Q: What chemical problem does this site pose for a binder?

A: The target, a HAD-IIB family hydrolase from Bacilli (possibly a single domain of it), offers a strand flanked by a helix and loops. A partner has to satisfy backbone hydrogen-bonding groups and cover hydrophobic side chains while accommodating polar and charged neighbors. All structures and binding effects here come from calculation rather than measurement.

Q: Here is the target sequence: MKFVFDLDGTICFNGGPVSPRMMNYLKELSVDHEIIFASARPIRDLLPVIDPYFYGHTLIGGNGALISQQTKISKIASFSQSDTQTLLYLIEKYQATYLIDSEWNYAYTGTDTHPIKLGLDPLKQAQLVYVNELTSIVKVLILTAEVVH

And here is the starting minibinder: MSEFKKIDDDDPEVYEYETDDNKFLIFIIKNDDGSYSVSINKYEDDIALLRIFVSPNGDIELTPSEGAAEILSKAPNLIKIAADVIRAIYNR

In silico complex, binder last:
Amino acid sequence: MKFVFDLDGTICFNGGPVSPRMMNYLKELSVDHEIIFASARPIRDLLPVIDPYFYGHTLIGGNGALISQQTKISKIASFSQSDTQTLLYLIEKYQATYLIDSEWNYAYTGTDTHPIKLGLDPLKQAQLVYVNELTSIVKVLILTAEVVH
Amino acid sequence: MSEFKKIDDDDPEVYEYETDDNKFLIFIIKNDDGSYSVSINKYEDDIALLRIFVSPNGDIELTPSEGAAEILSKAPNLIKIAADVIRAIYNR
């Protein structure tokens, strides 16, 4: 039987790692059942929240835009080049800051102290790059907290 | 906008959006915390193309859906449609 666990609102306390007790229960459950984790987080930010025992299991990230199976990340959906160009035009027009995710790496133009940046890539295994260096675009966050719209 | 046609006033609100070549369904949900969840779907089979989340403070999250991978080369201007929807939300 397959069990899908949503990390964003069920088993993660305050956005932190799943407790060791819960992970041990899920390991026991995994003997007879398939355990799948799902999150709005890209796979990069999902992995630190779960026990490495599950890294080879099915993981669904980026709200379904990314899937990891047997530790291999595949994109399910990404923005077209033309939609990306339209998006970047609007970002520049409105002078917005952003976090843009590819399969693993990211582009970020906010401050180093922003809560989004502080929680980004906790294992420090990805690279901050320019948006034109991303292989694909699977999630876009526009940060308007300081900008009156 | 003249391009939106509201077809359901209940929760969720539902709109048709028509371009020269394509027709879309747009679903808008106002969540209890004041955020908005939006889905832009292909009209013909109701497959999701783009999901939009607007936080109460105005941050915007855009996530392409599985249908978008098949359609993006043929379906122009999903981001333009998203911009129109977001503008409508901000004007509420």

How do they meet?

A: The binder's sixth strand pairs with the target strand, Ile60 bonding to target Ile142 and Leu62 to target Val140 through their backbones. The binder's second helix lies against the target helix. Residues belong to the binder unless labelled as the target's.

Q: What does Leu50Gly/Ile79Ser do?

A: It is predicted to impair binding severely. Leu50, on the fifth strand, rests on target Phe79, while Ile79, in the second helix, meets target Phe79, Asp83, Thr86 and Leu87. Neither replacement keeps a steady contact, and the binder shifts. Lost hydrophobic packing is the likely cause, though the two effects cannot be separated.

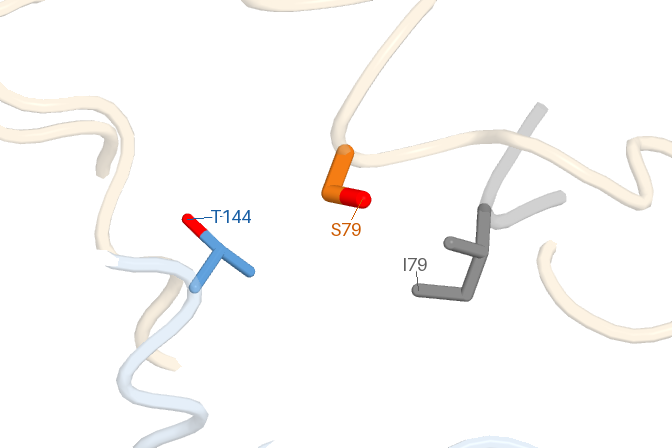
Ile79Ser near target Thr144, with the old binder overlaid on the new pose, the old side chain gray, the new one orange and the target blue. These views use one predicted model apiece and draw its polar contacts as dashes; only those that persist from model to model count as bonds in the text.

Q: And Asp59Ile/Leu62Phe/Thr63Leu, along the pairing strand?

A: Computed binding goes down. Phe62 adds contacts with target Phe79, Leu87 and Ile142, and Leu63 leans on target Asn63 and Lys139. However, Ile59 gives up the aspartate's packing against target Leu143 and its hydrogen bonds to target Thr144 and Ala145. The added packing apparently does not compensate for the other changes.

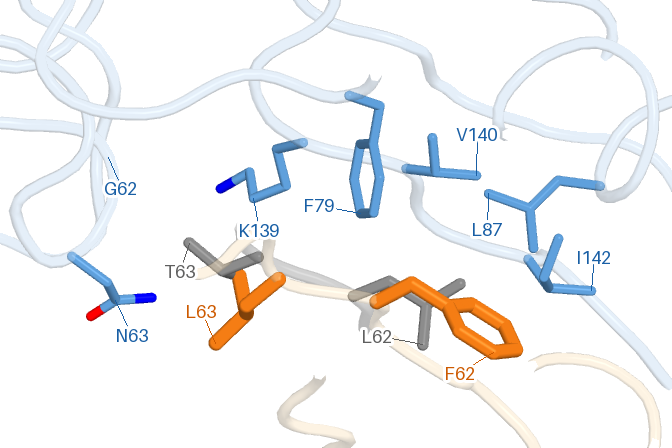
Leu62Phe and Thr63Leu with target Asn63, Phe79, Leu87, Lys139 and Ile142.

Q: How does Ile60Leu/Thr63Val/Glu66Tyr fare?

A: This variant is disfavored by the calculation, so the start remains the running best. Leu60 still holds target Ile142, position 63 stays marginal, and loop residue Tyr66 still meets target Ile76. Arg51 gains a hydrogen bond to the target Asn63 backbone, but Leu62 stops packing against target Val140, which may reflect a poorer fit along the strand.

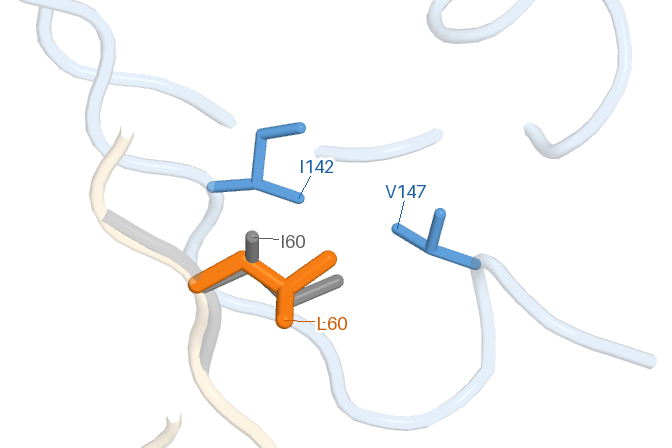
Ile60Leu beside target Ile142 and Val147.

Q: What about Asp59Met?

A: It is predicted to improve binding and becomes the running best. Methionine keeps the contact with target Leu143 while dropping the hydrogen bonds to target Thr144 and Ala145. Elsewhere, Asn77 gains a hydrogen bond to target Asp83. A flexible, nonpolar side chain plausibly suits the neighboring leucine better than a carboxylate, which is costly to strip of water.

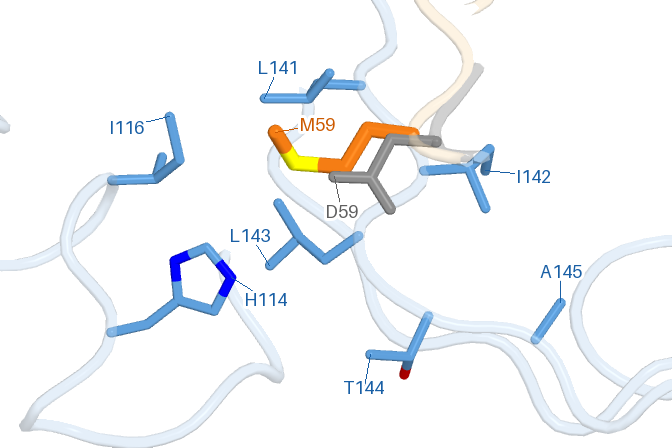
Asp59Met among target Ile116, Leu143, Thr144 and Ala145.

Q: What happens with Leu50Arg/Leu72Ala?

A: Computed binding drops sharply, and no reliable complex emerges. Leu72, in the first helix, has no stable target contact in the running best, whereas Leu50 covers target Phe79. Putting a charge at that hydrophobic contact is the likelier culprit.

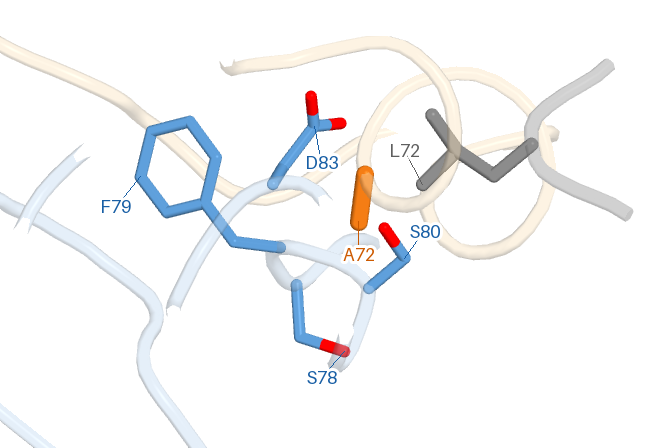
Leu72Ala near target Phe79, Ser80 and Asp83, with the variant overlaid on the earlier pose.

Q: And Tyr90Ala, in the second helix?

A: It is expected to hurt. Although Tyr90 touches target His149 in the starting design, it has no lasting contact in the running best, and neither does the alanine. Asn77 loses its hydrogen bonds to target Ser82 and Asp83, suggesting an indirect effect that local contacts do not explain.

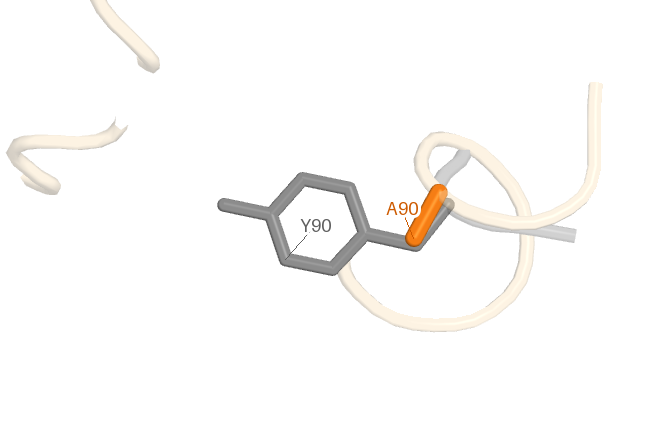
Tyr90Ala, with no target residue close enough to draw.

Q: How about Glu61Pro/Ser65Pro/Ala83Asp?

A: The calculation strongly disfavors it and cannot place the binder with confidence. Glu61 had formed a salt bridge with target Lys139 and a hydrogen bond with target Asn63. Proline can do neither, and its missing backbone NH suits a strand poorly. Stiffening the loop near target Ala77 or placing Asp83 beside target Leu90 could also contribute.

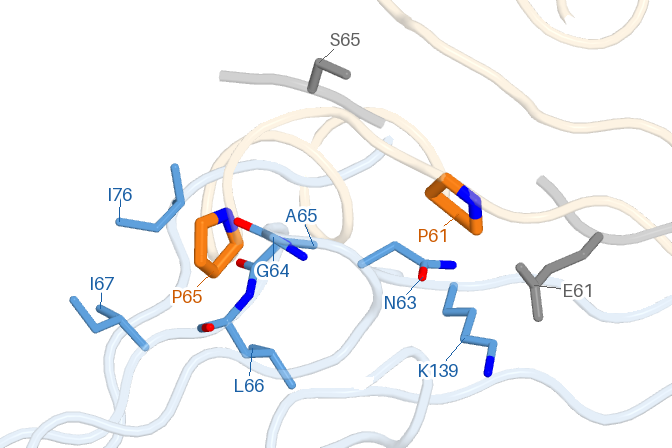
Glu61Pro and Ser65Pro near target Asn63, Ile76 and Lys139, with the variant overlaid on the earlier pose.

Q: What does Arg51Lys do?

A: Predicted binding is about unchanged, and the substitution is not kept. Arg51, on the fifth strand, only grazes target Asn63, and lysine finds no steady partner. The hydrogen bond from Asn77 to target Asp83 disappears at no evident cost.

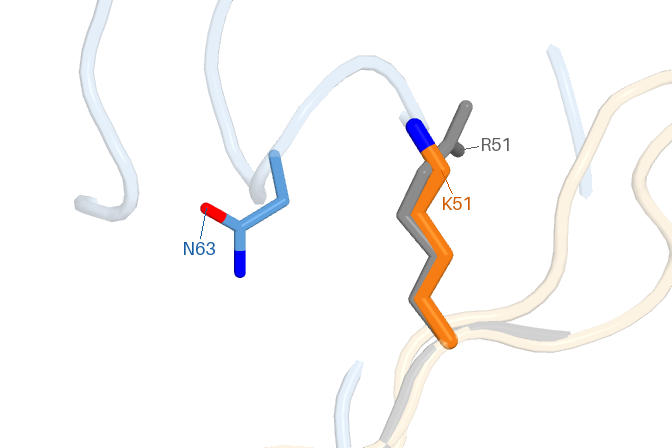
Arg51Lys beside target Asn63.

Q: And Thr63Ser/Ser65Gln/Ala83Val?

A: Computed binding goes up, and all three substitutions enter the running best. Ser63 preserves threonine's hydrogen bond and packing with target Asn63. Gln65 reaches that residue's backbone, where serine had merely brushed target Ala77. Val83, like alanine, skims target Leu90, and Ile60 loses its packing against target Ile142. The new hydrogen bond may explain the gain, but no variant isolates it.

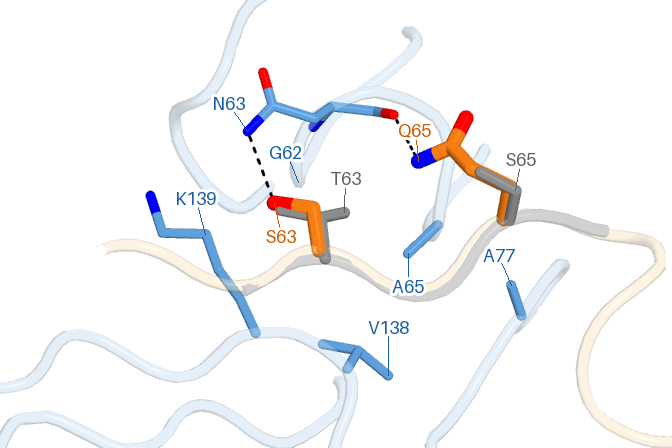
Thr63Ser and Ser65Gln with target Asn63, Ala77 and Lys139.

Q: What is the effect of Glu61Gln?

A: It is predicted to impair binding. Glutamine still touches and hydrogen-bonds to target Lys139, but the salt bridge is gone, as is the bond to target Asn63. Since the two side chains are similar in size, the negative charge probably matters.

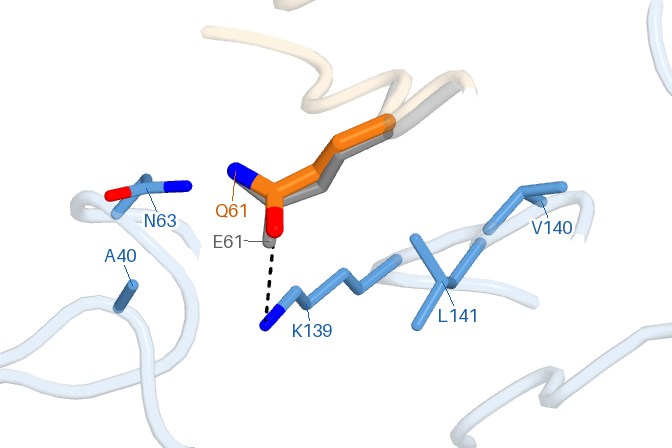
Glu61Gln with target Asn63, Lys139 and Leu141.

Q: How does Ile60Val/Gln65Lys/Asn77Asp compare?

A: It is disfavored by the calculation. Val60 retains the backbone pairing with target Ile142, and Lys65 still bonds to the target Asn63 backbone. The clearer change is in the second helix: Asp77 loses asparagine's hydrogen bonds to target Ser82 and Thr86, and the backbones of Leu78 and Ile79 release target Asp83. Repulsion between the aspartates is one possible reason.

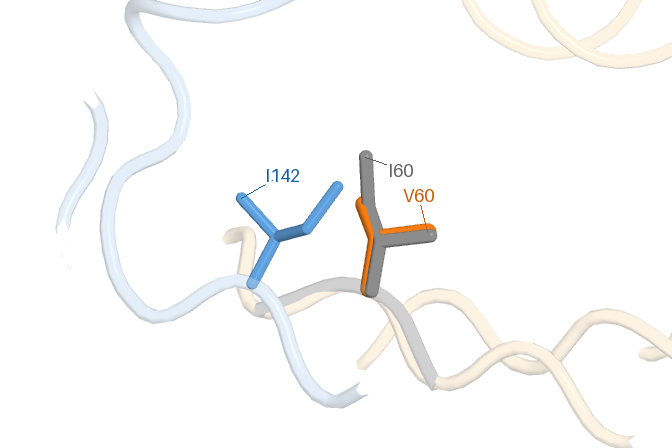
Ile60Val beside target Ile142.

Q: What about Leu50Lys/Met59Val/Pro64Val?

A: This is predicted to be very damaging, leaving no dependable binding arrangement. It disturbs Leu50 against target Phe79, Met59 against target Leu143, and Pro64 nestled among target Ala77, Ser78, Phe79 and Val138. Every variant that replaces Leu50 fares very poorly, which suggests it is important, although it never changes alone.

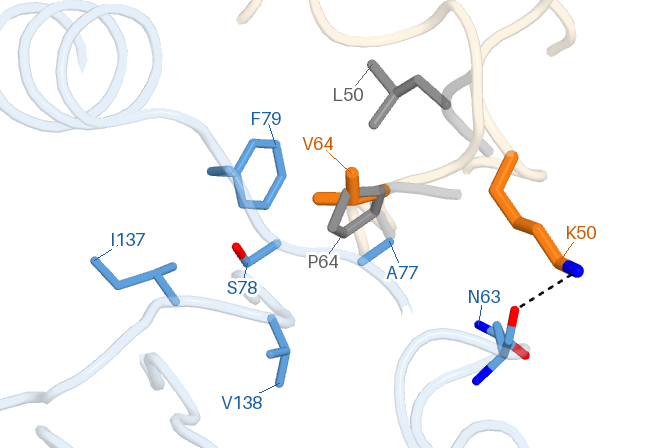
Pro64Val and Leu50Lys with target Ala77, Ser78, Phe79 and Val138.

Q: And Ala48Gln?

A: It is predicted to be tolerated, with about the same binding, and is not carried forward. Neither side chain at this loop position engages the target steadily, which fits the neutral result.

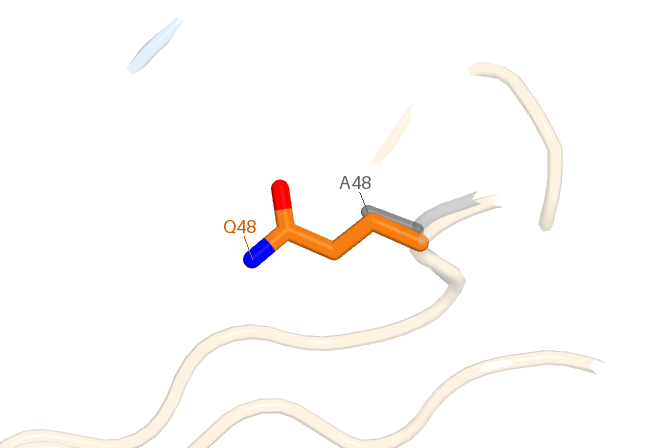
Ala48Gln, with no target residue near enough to show.

Q: What comes of Met1His/Arg51Leu?

A: The pair is favored by the calculation and joins the running best. Position 1 has no stable target contact either way. Arg51 has none at this stage, and Leu51 only brushes target Asn63. The contacts do not explain this gain.

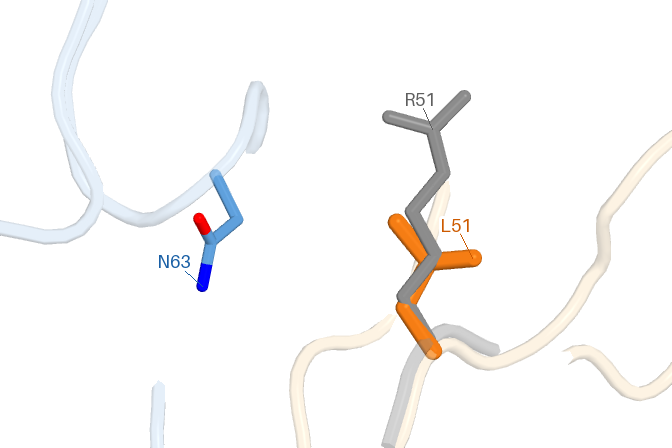
Arg51Leu beside target Asn63.

Q: How does Met59Leu/Glu61Trp/Ser63Tyr do?

A: Computed binding falls steeply. The binder moves, with Leu59 now against target Lys2 and Val4, Trp61 against target Val4, and Tyr63 grazing target Asp6. Their former contacts with target Ile116, Leu143, Lys139 and Asn63 vanish. Bulky aromatic rings probably fit poorly where glutamate and serine served polar partners.

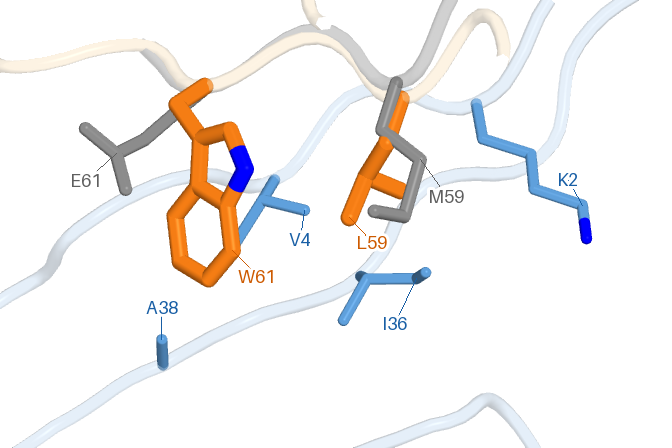
Met59Leu and Glu61Trp near target Lys2 and Val4, with the old binder overlaid on the new pose.

Q: And Ile79Leu?

A: It is expected to hurt. Leucine keeps the contacts with target Asp83 and Leu87 and even adds target Thr86, so no lost contact accounts for the result. Isoleucine's branching may simply fit better between the helices.

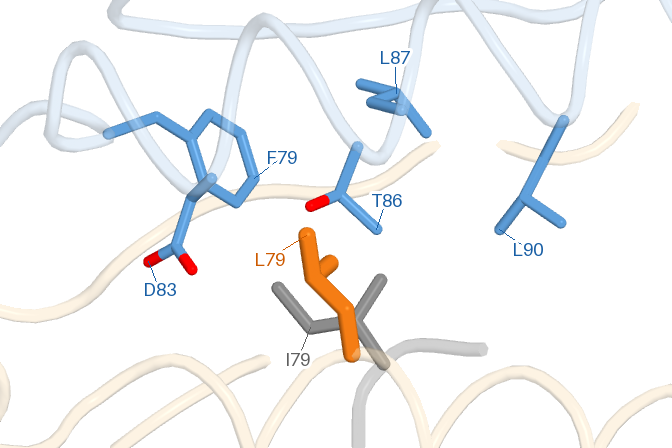
Ile79Leu among target Phe79, Asp83, Thr86, Leu87 and Leu90.

Q: What does Glu66Tyr/Leu72Ala/Asp84Trp do?

A: Computed binding stays roughly level, and the running best stands. Tyr66 keeps the contact with target Ile76, Ala72 loses a faint touch on target Asp83, and Trp84, in the second helix, loses the hydrogen bond to target Tyr94. Met59 leaves target Ile116 while Asn77 gains bonds to target Ser82 and Asp83, so the changes may cancel. This also suggests that Glu66Tyr and Leu72Ala were not the main problems in their earlier variants.

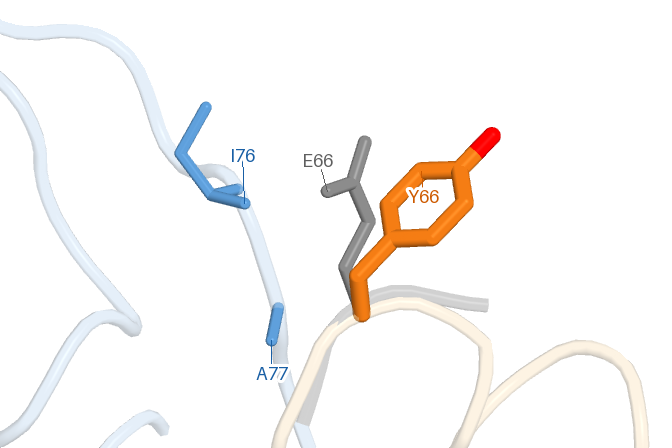
Glu66Tyr beside target Ile76 and Ala77.

Q: Which design is best overall?

A: It carries Met1His/Arg51Leu/Asp59Met/Thr63Ser/Ser65Gln/Ala83Val, has a confidently modelled interface, and is predicted to bind far better than the start. Its sequence is: HSEFKKIDDDDPEVYEYETDDNKFLIFIIKNDDGSYSVSINKYEDDIALLLIFVSPNGMIELSPQEGAAEILSKAPNLIKIAVDVIRAIYNR

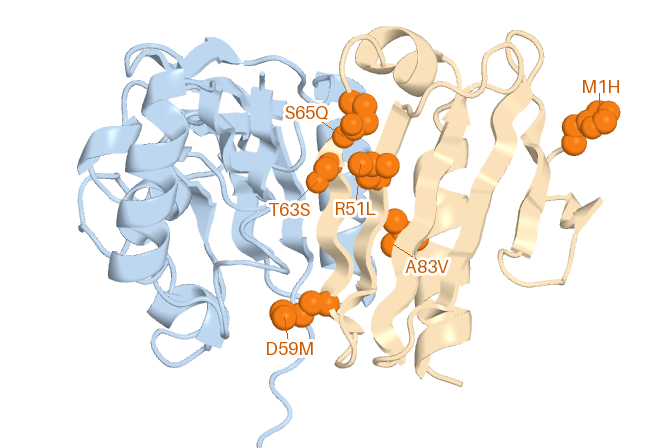
The whole final complex, with the target pale blue, the binder pale orange and side chains that differ from the start as orange spheres.

Q: So what does this target want from a binder?

A: The predictions favor a strand whose backbone pairs with target Val140 and Ile142, supported by hydrophobic packing. Leu50, Leu62 and Pro64 gather around target Phe79, and position 79 meets target Leu87, with isoleucine preferred over leucine. At position 59, methionine is favored over aspartate beside target Ile116 and Leu143.

On the polar side, they favor glutamate at 61 for target Lys139. A small hydroxyl side chain at 63 and a long hydrogen-bond donor at 65 appear to suit target Asn63, though their gain comes together with Val83. In the final complex, Lys80, Val83, Asp84 and Arg87 extend the interface over target Leu90 and Tyr94.

The predictions argue against neutralizing Glu61 or trimming Tyr90. Less certainly, because the evidence comes from combined substitutions, they discourage glycine or a positive charge at 50, proline at 61, large aromatics at 61 and 63, aspartate at 77 and serine at 79.